The target is an Hpt domain-containing protein from Magnetococcales: MSSQGGERCINHEKLHHLRLETGTGFERVLALFLKNLPGRLSALSEAWLGNDRLLLRQTAHKLKGTSATFCADDFSLLCAQLEKSAEEAPAEHIEQLLQQVAAEGEQVRIALHDLLLQTLAER

The starting design is a 68-residue minibinder: DRDIYEAAIEFIRYLIERLFRRGKITEKQAEEFYRMAEEVQKKVEKGASDEELEDALDEMFAKLSEFR

Computed backbone of the complex, before any changes:
């Protein structure tokens, strides 16, 4: 367990229970989330660069929900903070949150990708 | 790769049932969420684009997460 930061970004106990309860659909839906995550992260930056604060809020809202579903609670909290701040916060605050969301999002991607590979190997 | 969207819809139906059984949503709310899931299923059957389907699924996950 050499990368503790990445593994702690996911609540593994909650996710394990979800996997057991949902059975065969879990891996496929997790794969879909992982496929889309980089594009959704890029969409946040693109909305900001385009001066579209409403789109920024809407995109953060969607990431908050999907990441919460896969038990990425810290990432989901950062997305919630971005959603709350998107329309009225100063630019420096938004840019700081975007950096944090990008960094945590990459850790979530790594952790969930590793979990997906582990889950598929157990089948 | 359309089977992944059908799997995601079944996963969403599981999440709706879980919320209802845990008392997080009312029966009326569960019925509305099931109708929304059926609308996404209809989009799959009509051959909607991957982008349209993925946006619809993201919206469902976002709505359900409000009741965790």
């Amino acid at each position: 367990m050499s990368s503790q930061g990445g593994e702690r970004c996911i609540n593994h106990e909650k996710l394990h229970h979800l996997r057991l309860e949902t059975g065969t659909g879990f891996e496929r839906v997790l794969a879909l989330f992982l496929k889309n995550l980089p594009g959704r992260l890029s969409a946040l930056s693109e909305a900001w660069l385009g001066n579209d604060r409403l789109l920024l809020r809407q995109t953060a809202h969607k990431l908050k929900g999907t990441s919460a579903t896969f038990c990425a609670d810290d990432f989901s909290l950062l997305c919630a903070q971005l959603e709350k701040s998107a329309e009225e916060a100063p630019a420096e605050h938004i840019e700081q949150l975007l950096q944090q969301v990008a960094a945590e999002g990459e850790q979530v991607r790594i952790a969930l990708h590793d979990l997906l590979l582990q889950t598929l190997a157990e089948r | 790769d359309r089977d992944i969207y059908e799997a995601a819809i079944e996963f969403i139906r599981y999440l709706i049932e879980r919320l209802f059984r845990r008392g997080k949503i009312t029966e009326k709310q569960a019925e509305e969420f099931y109708r929304m899931a059926e609308e996404v299923q209809k989009k799959v059957e009509k051959g909607a684009s991957d982008e349209e389907l993925e946006d619809a699924l993201d919206e469902m996950f976002a709505k359900l997460s409000e009741f965790r």

The site is almost entirely helical. One stretch of the target offers the greasy Leu18, Phe26, Val29 and Leu32 among charged residues such as Glu21, Arg28 and Arg40. Another runs from His61 and Lys62 past Gly65, Thr66 and Thr69 to Asp73. The binder meets them with its first and third helices. Every structure and outcome here is computed from modelled interfaces, not measured.

Would swapping Asp3 to Leu and Arg18 to Lys give a better binder? No, the prediction is a worse one. Leu3 only grazes the target's Arg28, where Asp3 made a backbone hydrogen bond, while Lys18 keeps the salt bridge to the target's Glu21. The binder's Ile4 also loses touch with Arg28, and its Arg68 loses a salt bridge to the target's Asp73. Either swap could be responsible.

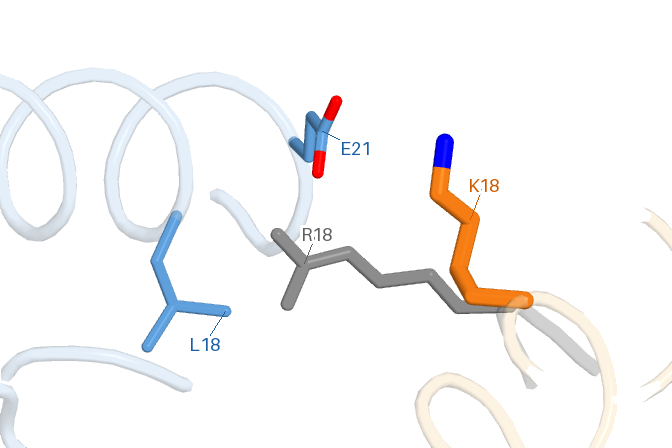
Arg18 to Lys beside the target's Leu18 and Glu21, with the old side chain gray, the new one orange and target residues blue. Throughout, dashed lines are the polar contacts of just the one model drawn; the discussion ignores those that don't recur across predictions.

Do Asp50 to Ala and Phe61 to His make the binder stick better? Yes, predicted binding improves. Position 50 has no lasting contact either way. Phe61 lay against the target's Val29, Thr66 and Thr69; histidine trades Val29 for Gly65 and adds a hydrogen bond to Thr69. A smaller, polar ring plausibly suits these threonines, though the swaps are not tested apart. This design becomes the current lead.

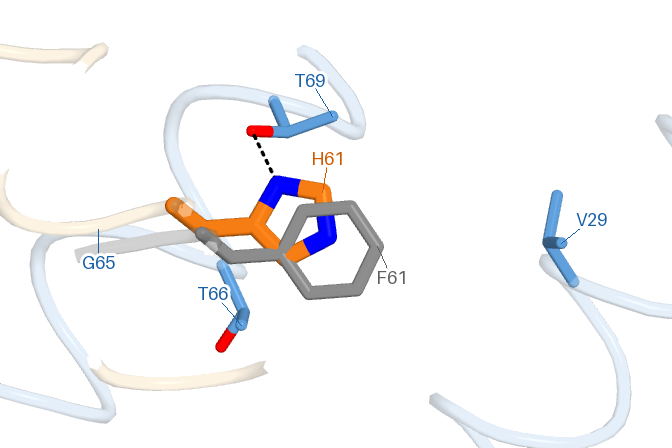
Phe61 to His with the target's Val29, Gly65, Thr66 and Thr69.

What does Asp3 to Tyr do to binding? It impairs it, according to the prediction. In the current lead, Asp3 just brushes the target's Arg28, and tyrosine finds no regular partner. Losing a negative charge near that arginine may be the cost.

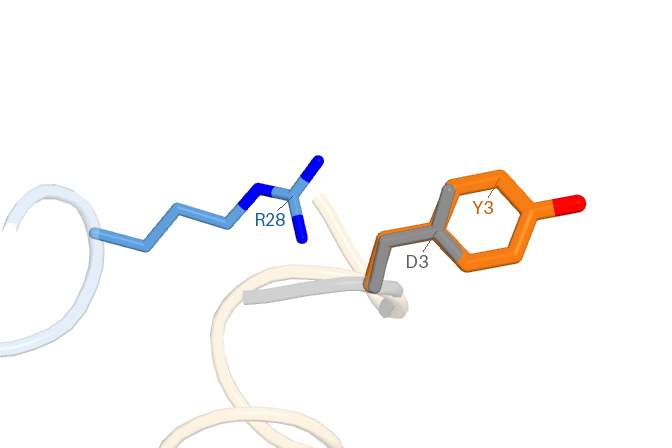
Asp3 to Tyr with the target's Arg28.

True or false: a design with Ala7 to Val and Ala62 to Asn binds about as well as the current lead? False, it is predicted to bind better. Val7 rests against the target's Arg28, which alanine hardly reached. Ala62 simply touched the target's His61, whereas asparagine's amide hydrogen-bonds to that residue and to the backbone there and at Gly65. Both swaps add contact, so neither gets sole credit, and both carry forward.

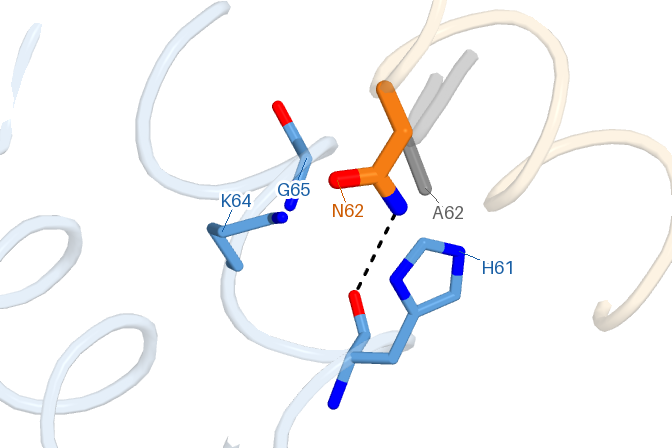
Ala62 to Asn with the target's His61, Lys64 and Gly65.

Can we swap Arg21 to Pro without losing binding? No, binding is expected to drop. The binder's Arg21 had only a glancing contact with the target's Glu21, and proline has none. Proline also lacks the backbone NH that a helix relies on, so it may disturb the first helix.

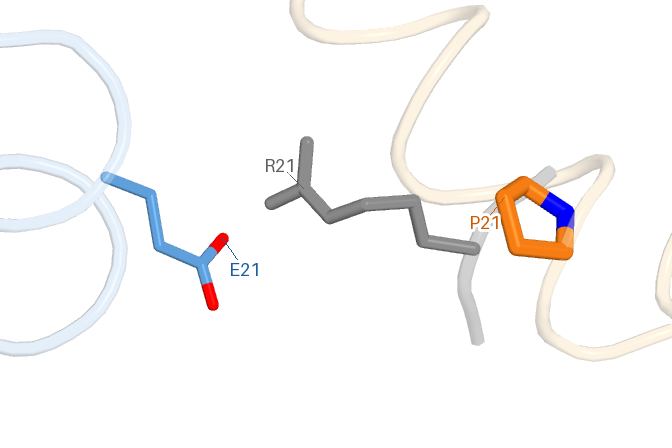
Arg21 to Pro with the target's Glu21.

Does Tyr5 to Pro leave affinity intact? No, predicted affinity falls sharply. A faint contact with the target's Leu32 disappears, and the binder's neighbouring Ile4 comes away from the target's Arg28. That is little to lose for so large a drop, which suggests that proline distorts this end of the helix.

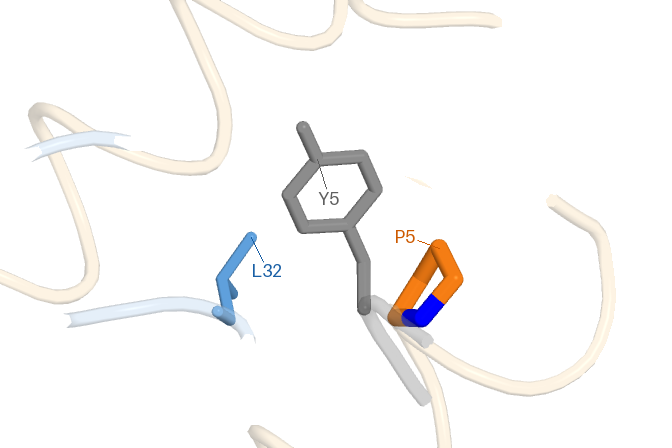
Tyr5 to Pro with the target's Leu32.

Would swapping the binder's His61 to Tyr give a better binder? No, it is modelled as far worse. Tyrosine still lies against the target's Gly65, Thr66 and Thr69, but the hydrogen bond to Thr69 goes. The binder's Phe11 also loses the target's Phe26, and its Asn62 loses a hydrogen bond to the target's His61. The longer ring probably fits poorly and unsettles other contacts.

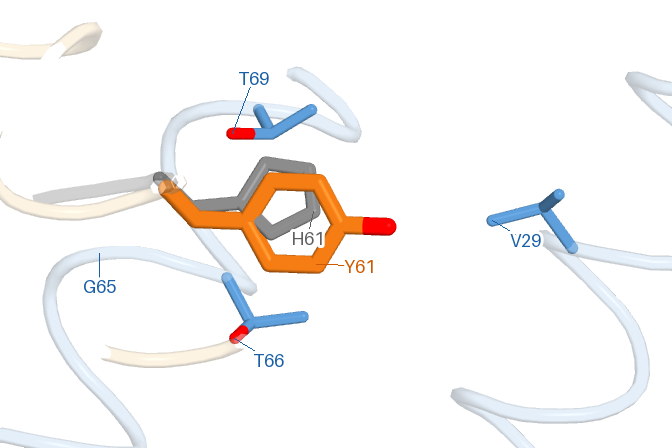
His61 to Tyr with the target's Val29, Gly65, Thr66 and Thr69.

Do Arg18 to Phe and Glu51 to Tyr help the binder stick? No, predicted binding gets much worse. Phenylalanine still touches the target's Glu21 but gives up arginine's salt bridge to it, along with the contact to the target's Leu18. Tyr51 gains a hydrogen bond to the target's Lys62, where glutamate had no partner. The lost charge pair is the likelier culprit, though it is not isolated.

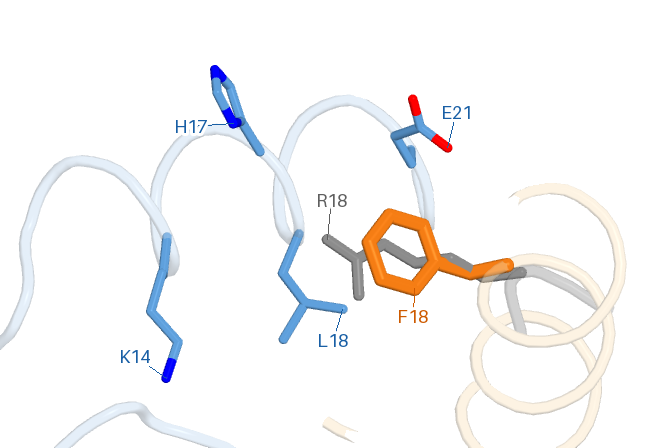
Arg18 to Phe with the target's Lys14, His17, Leu18 and Glu21.

How does Tyr14 to Lys affect binding? It enhances it in the prediction, and this design becomes the current lead. Both side chains lean on the target's Thr22, so the contacts don't explain the gain. A positive charge near the target's Glu21 might help, but no new salt bridge appears.

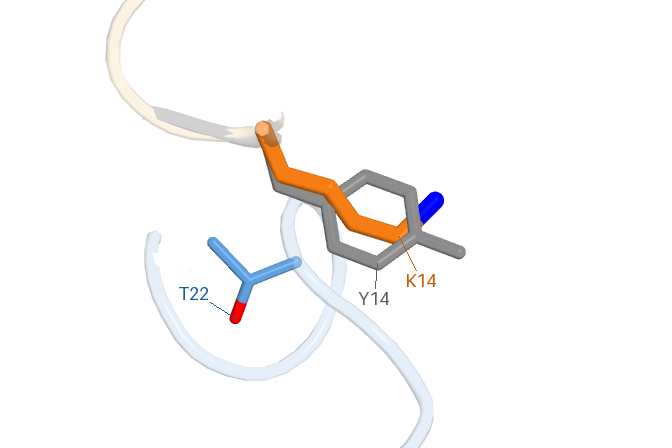
Tyr14 to Lys with the target's Thr22.

True or false: the Phe20 to Tyr design and the current lead bind about equally? True, they are predicted to be about equal. Neither ring engages the target, so the extra hydroxyl has nothing obvious to do. The lead keeps Phe20.

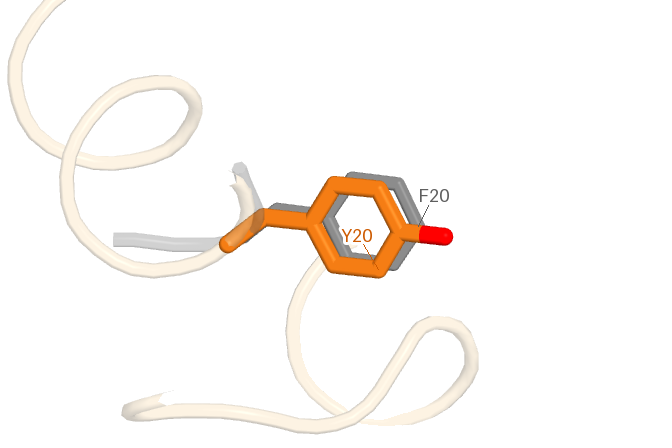
Phe20 to Tyr, with no target residue close enough to draw.

Can we swap Asp58 to Phe and keep our binding? No, expect a large drop. Aspartate forms a salt bridge with the target's Arg40 and a hydrogen bond with its Thr66, while touching its Lys62. Phenylalanine touches all three but makes neither bond, and the binder's Glu54 loses its hydrogen bond to the target's Asn36. This positively charged patch appears to need charge more than bulk.

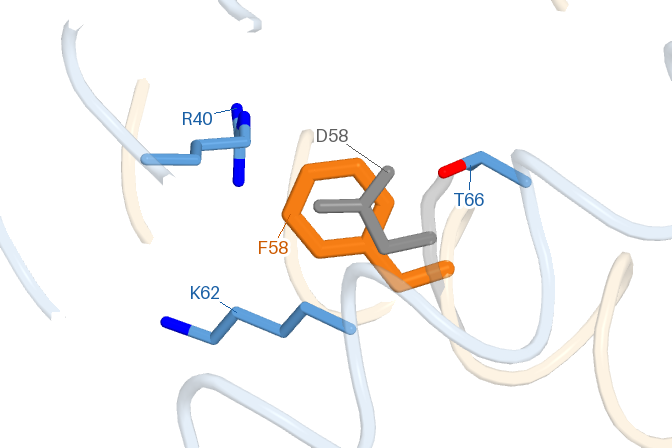
Asp58 to Phe with the target's Arg40, Lys62 and Thr66.

Does affinity survive Phe11 to Val together with Asp58 to Asn? No, predicted affinity drops steeply, and the binder cannot be placed with confidence, so its new contacts are unknown. In the current lead, Phe11 nestles among the target's Thr22, Phe26, Val29, Thr69 and Phe70. Valine is probably too small to fill that space, and asparagine lacks the charge for the salt bridge to the target's Arg40. Either loss, or both, could explain the result.

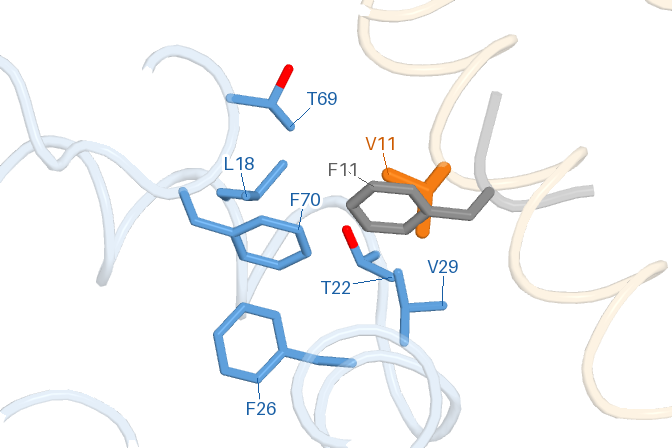
Phe11 to Val with the target's Leu18, Thr22, Phe26, Val29, Thr69 and Phe70.

Would Asp55 to Asn and Asn62 to Ile make a better binder? No, a worse one is predicted. At position 55, a salt bridge to the target's Lys62 becomes a neutral hydrogen bond. Isoleucine sits against the target's His61 and Lys62, but its hydrocarbon side chain cannot replace asparagine's hydrogen bonds. Both swaps give up polar interactions, and both may contribute.

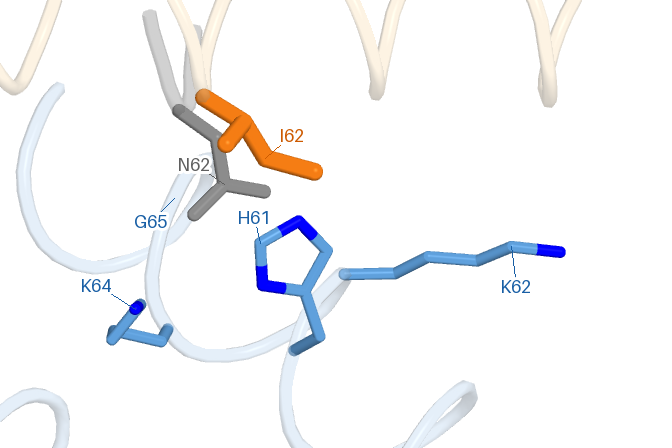
Asn62 to Ile with the target's His61, Lys62, Lys64 and Gly65.

Do Glu54 to Asn and Ser65 to Lys make the binder stick better? No, predicted binding stays roughly where it was. Asn54 preserves the hydrogen bond to the target's Asn36, which needs no charge. Lys65 reaches the target's Lys64 and Ala68, where serine only skimmed Ala68, but the pair brings no net gain and is not kept.

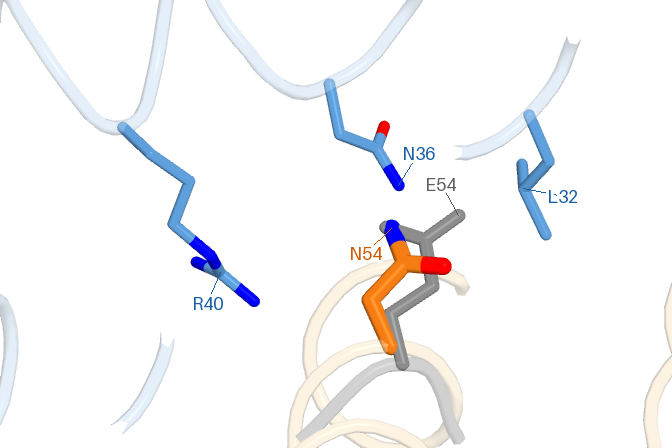
Glu54 to Asn with the target's Leu32, Asn36 and Arg40.

What do Val7 to Ile and Asp55 to Glu do to binding? They leave it about unchanged in the prediction. Ile7 holds on to the target's Arg28 but not its Gly25, and Glu55 only brushes the target's Lys62, which aspartate reached with a salt bridge. The binder's Asp3 also loses a salt bridge to Arg28, and its Asp58 a hydrogen bond to the target's Thr66. These contacts seem dispensable here, and the current lead stands.

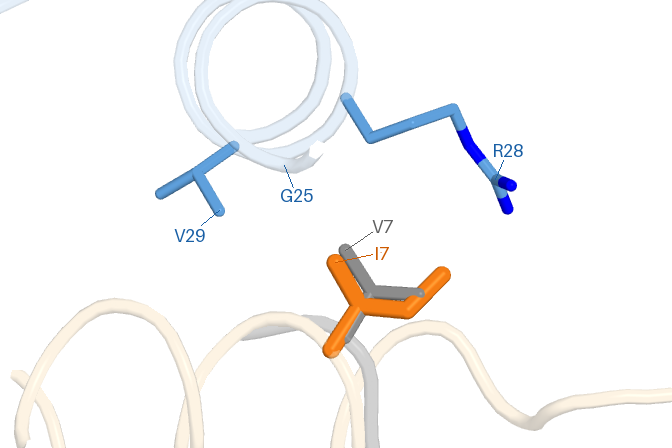
Val7 to Ile with the target's Gly25, Arg28 and Val29.

True or false: a design with Glu54 to Arg and Asn62 to His matches the current lead? False, it is predicted to bind worse. Arg54 touches the target's Asn36 without the hydrogen bond and brings a like charge close to its Arg40. His62 meets the target's His61 but makes none of asparagine's hydrogen bonds. Either is a plausible cause.

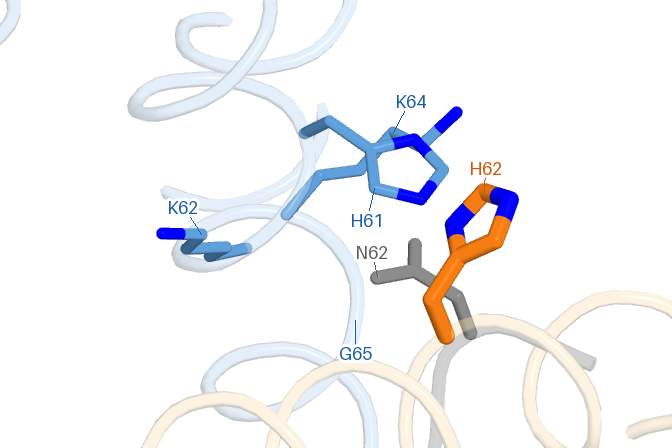
Asn62 to His with the target's His61, Lys62, Lys64 and Gly65.

The best design overall carries Ala7 to Val, Tyr14 to Lys, Asp50 to Ala, Phe61 to His and Ala62 to Asn. It is predicted to bind far better than the start, with a confidently modelled interface: DRDIYEVAIEFIRKLIERLFRRGKITEKQAEEFYRMAEEVQKKVEKGASAEELEDALDEMHNKLSEFR

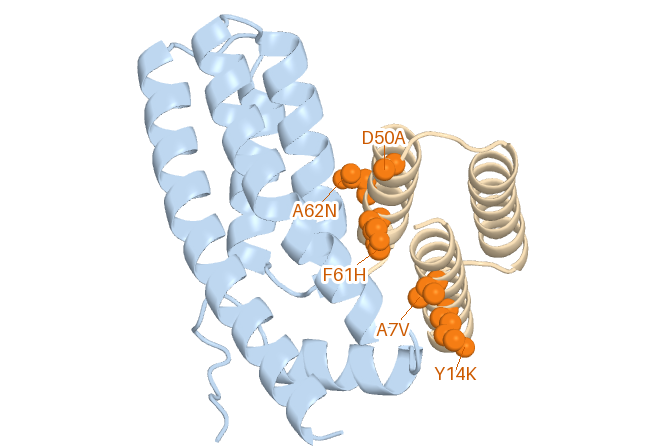
The final complex, with the target pale blue, the binder pale orange and the side chains that differ from the start as orange spheres.

So what does this target want? On the binder's first helix, the predictions favor a large hydrophobic side chain at position 11, seated by the target's Phe26, Val29 and Phe70. Around it go Asp3 and a branched Val7 near the target's Arg28, lysine over tyrosine at 14, and Arg18 paired with the target's Glu21.

On the third helix, they favor precise polar contacts: Asp58 for the target's Arg40, histidine at 61 for its Thr69, asparagine at 62 for its His61 and Gly65, and a hydrogen-bonding group at 54 for its Asn36. The evidence at 7, 11, 18, 54 and 62 comes from paired swaps, so it is less certain. The predictions argue against prolines in the first helix, tyrosine at 61, aromatic rings in place of the charges at 3, 18 and 58, and a positive charge beside the target's Arg40.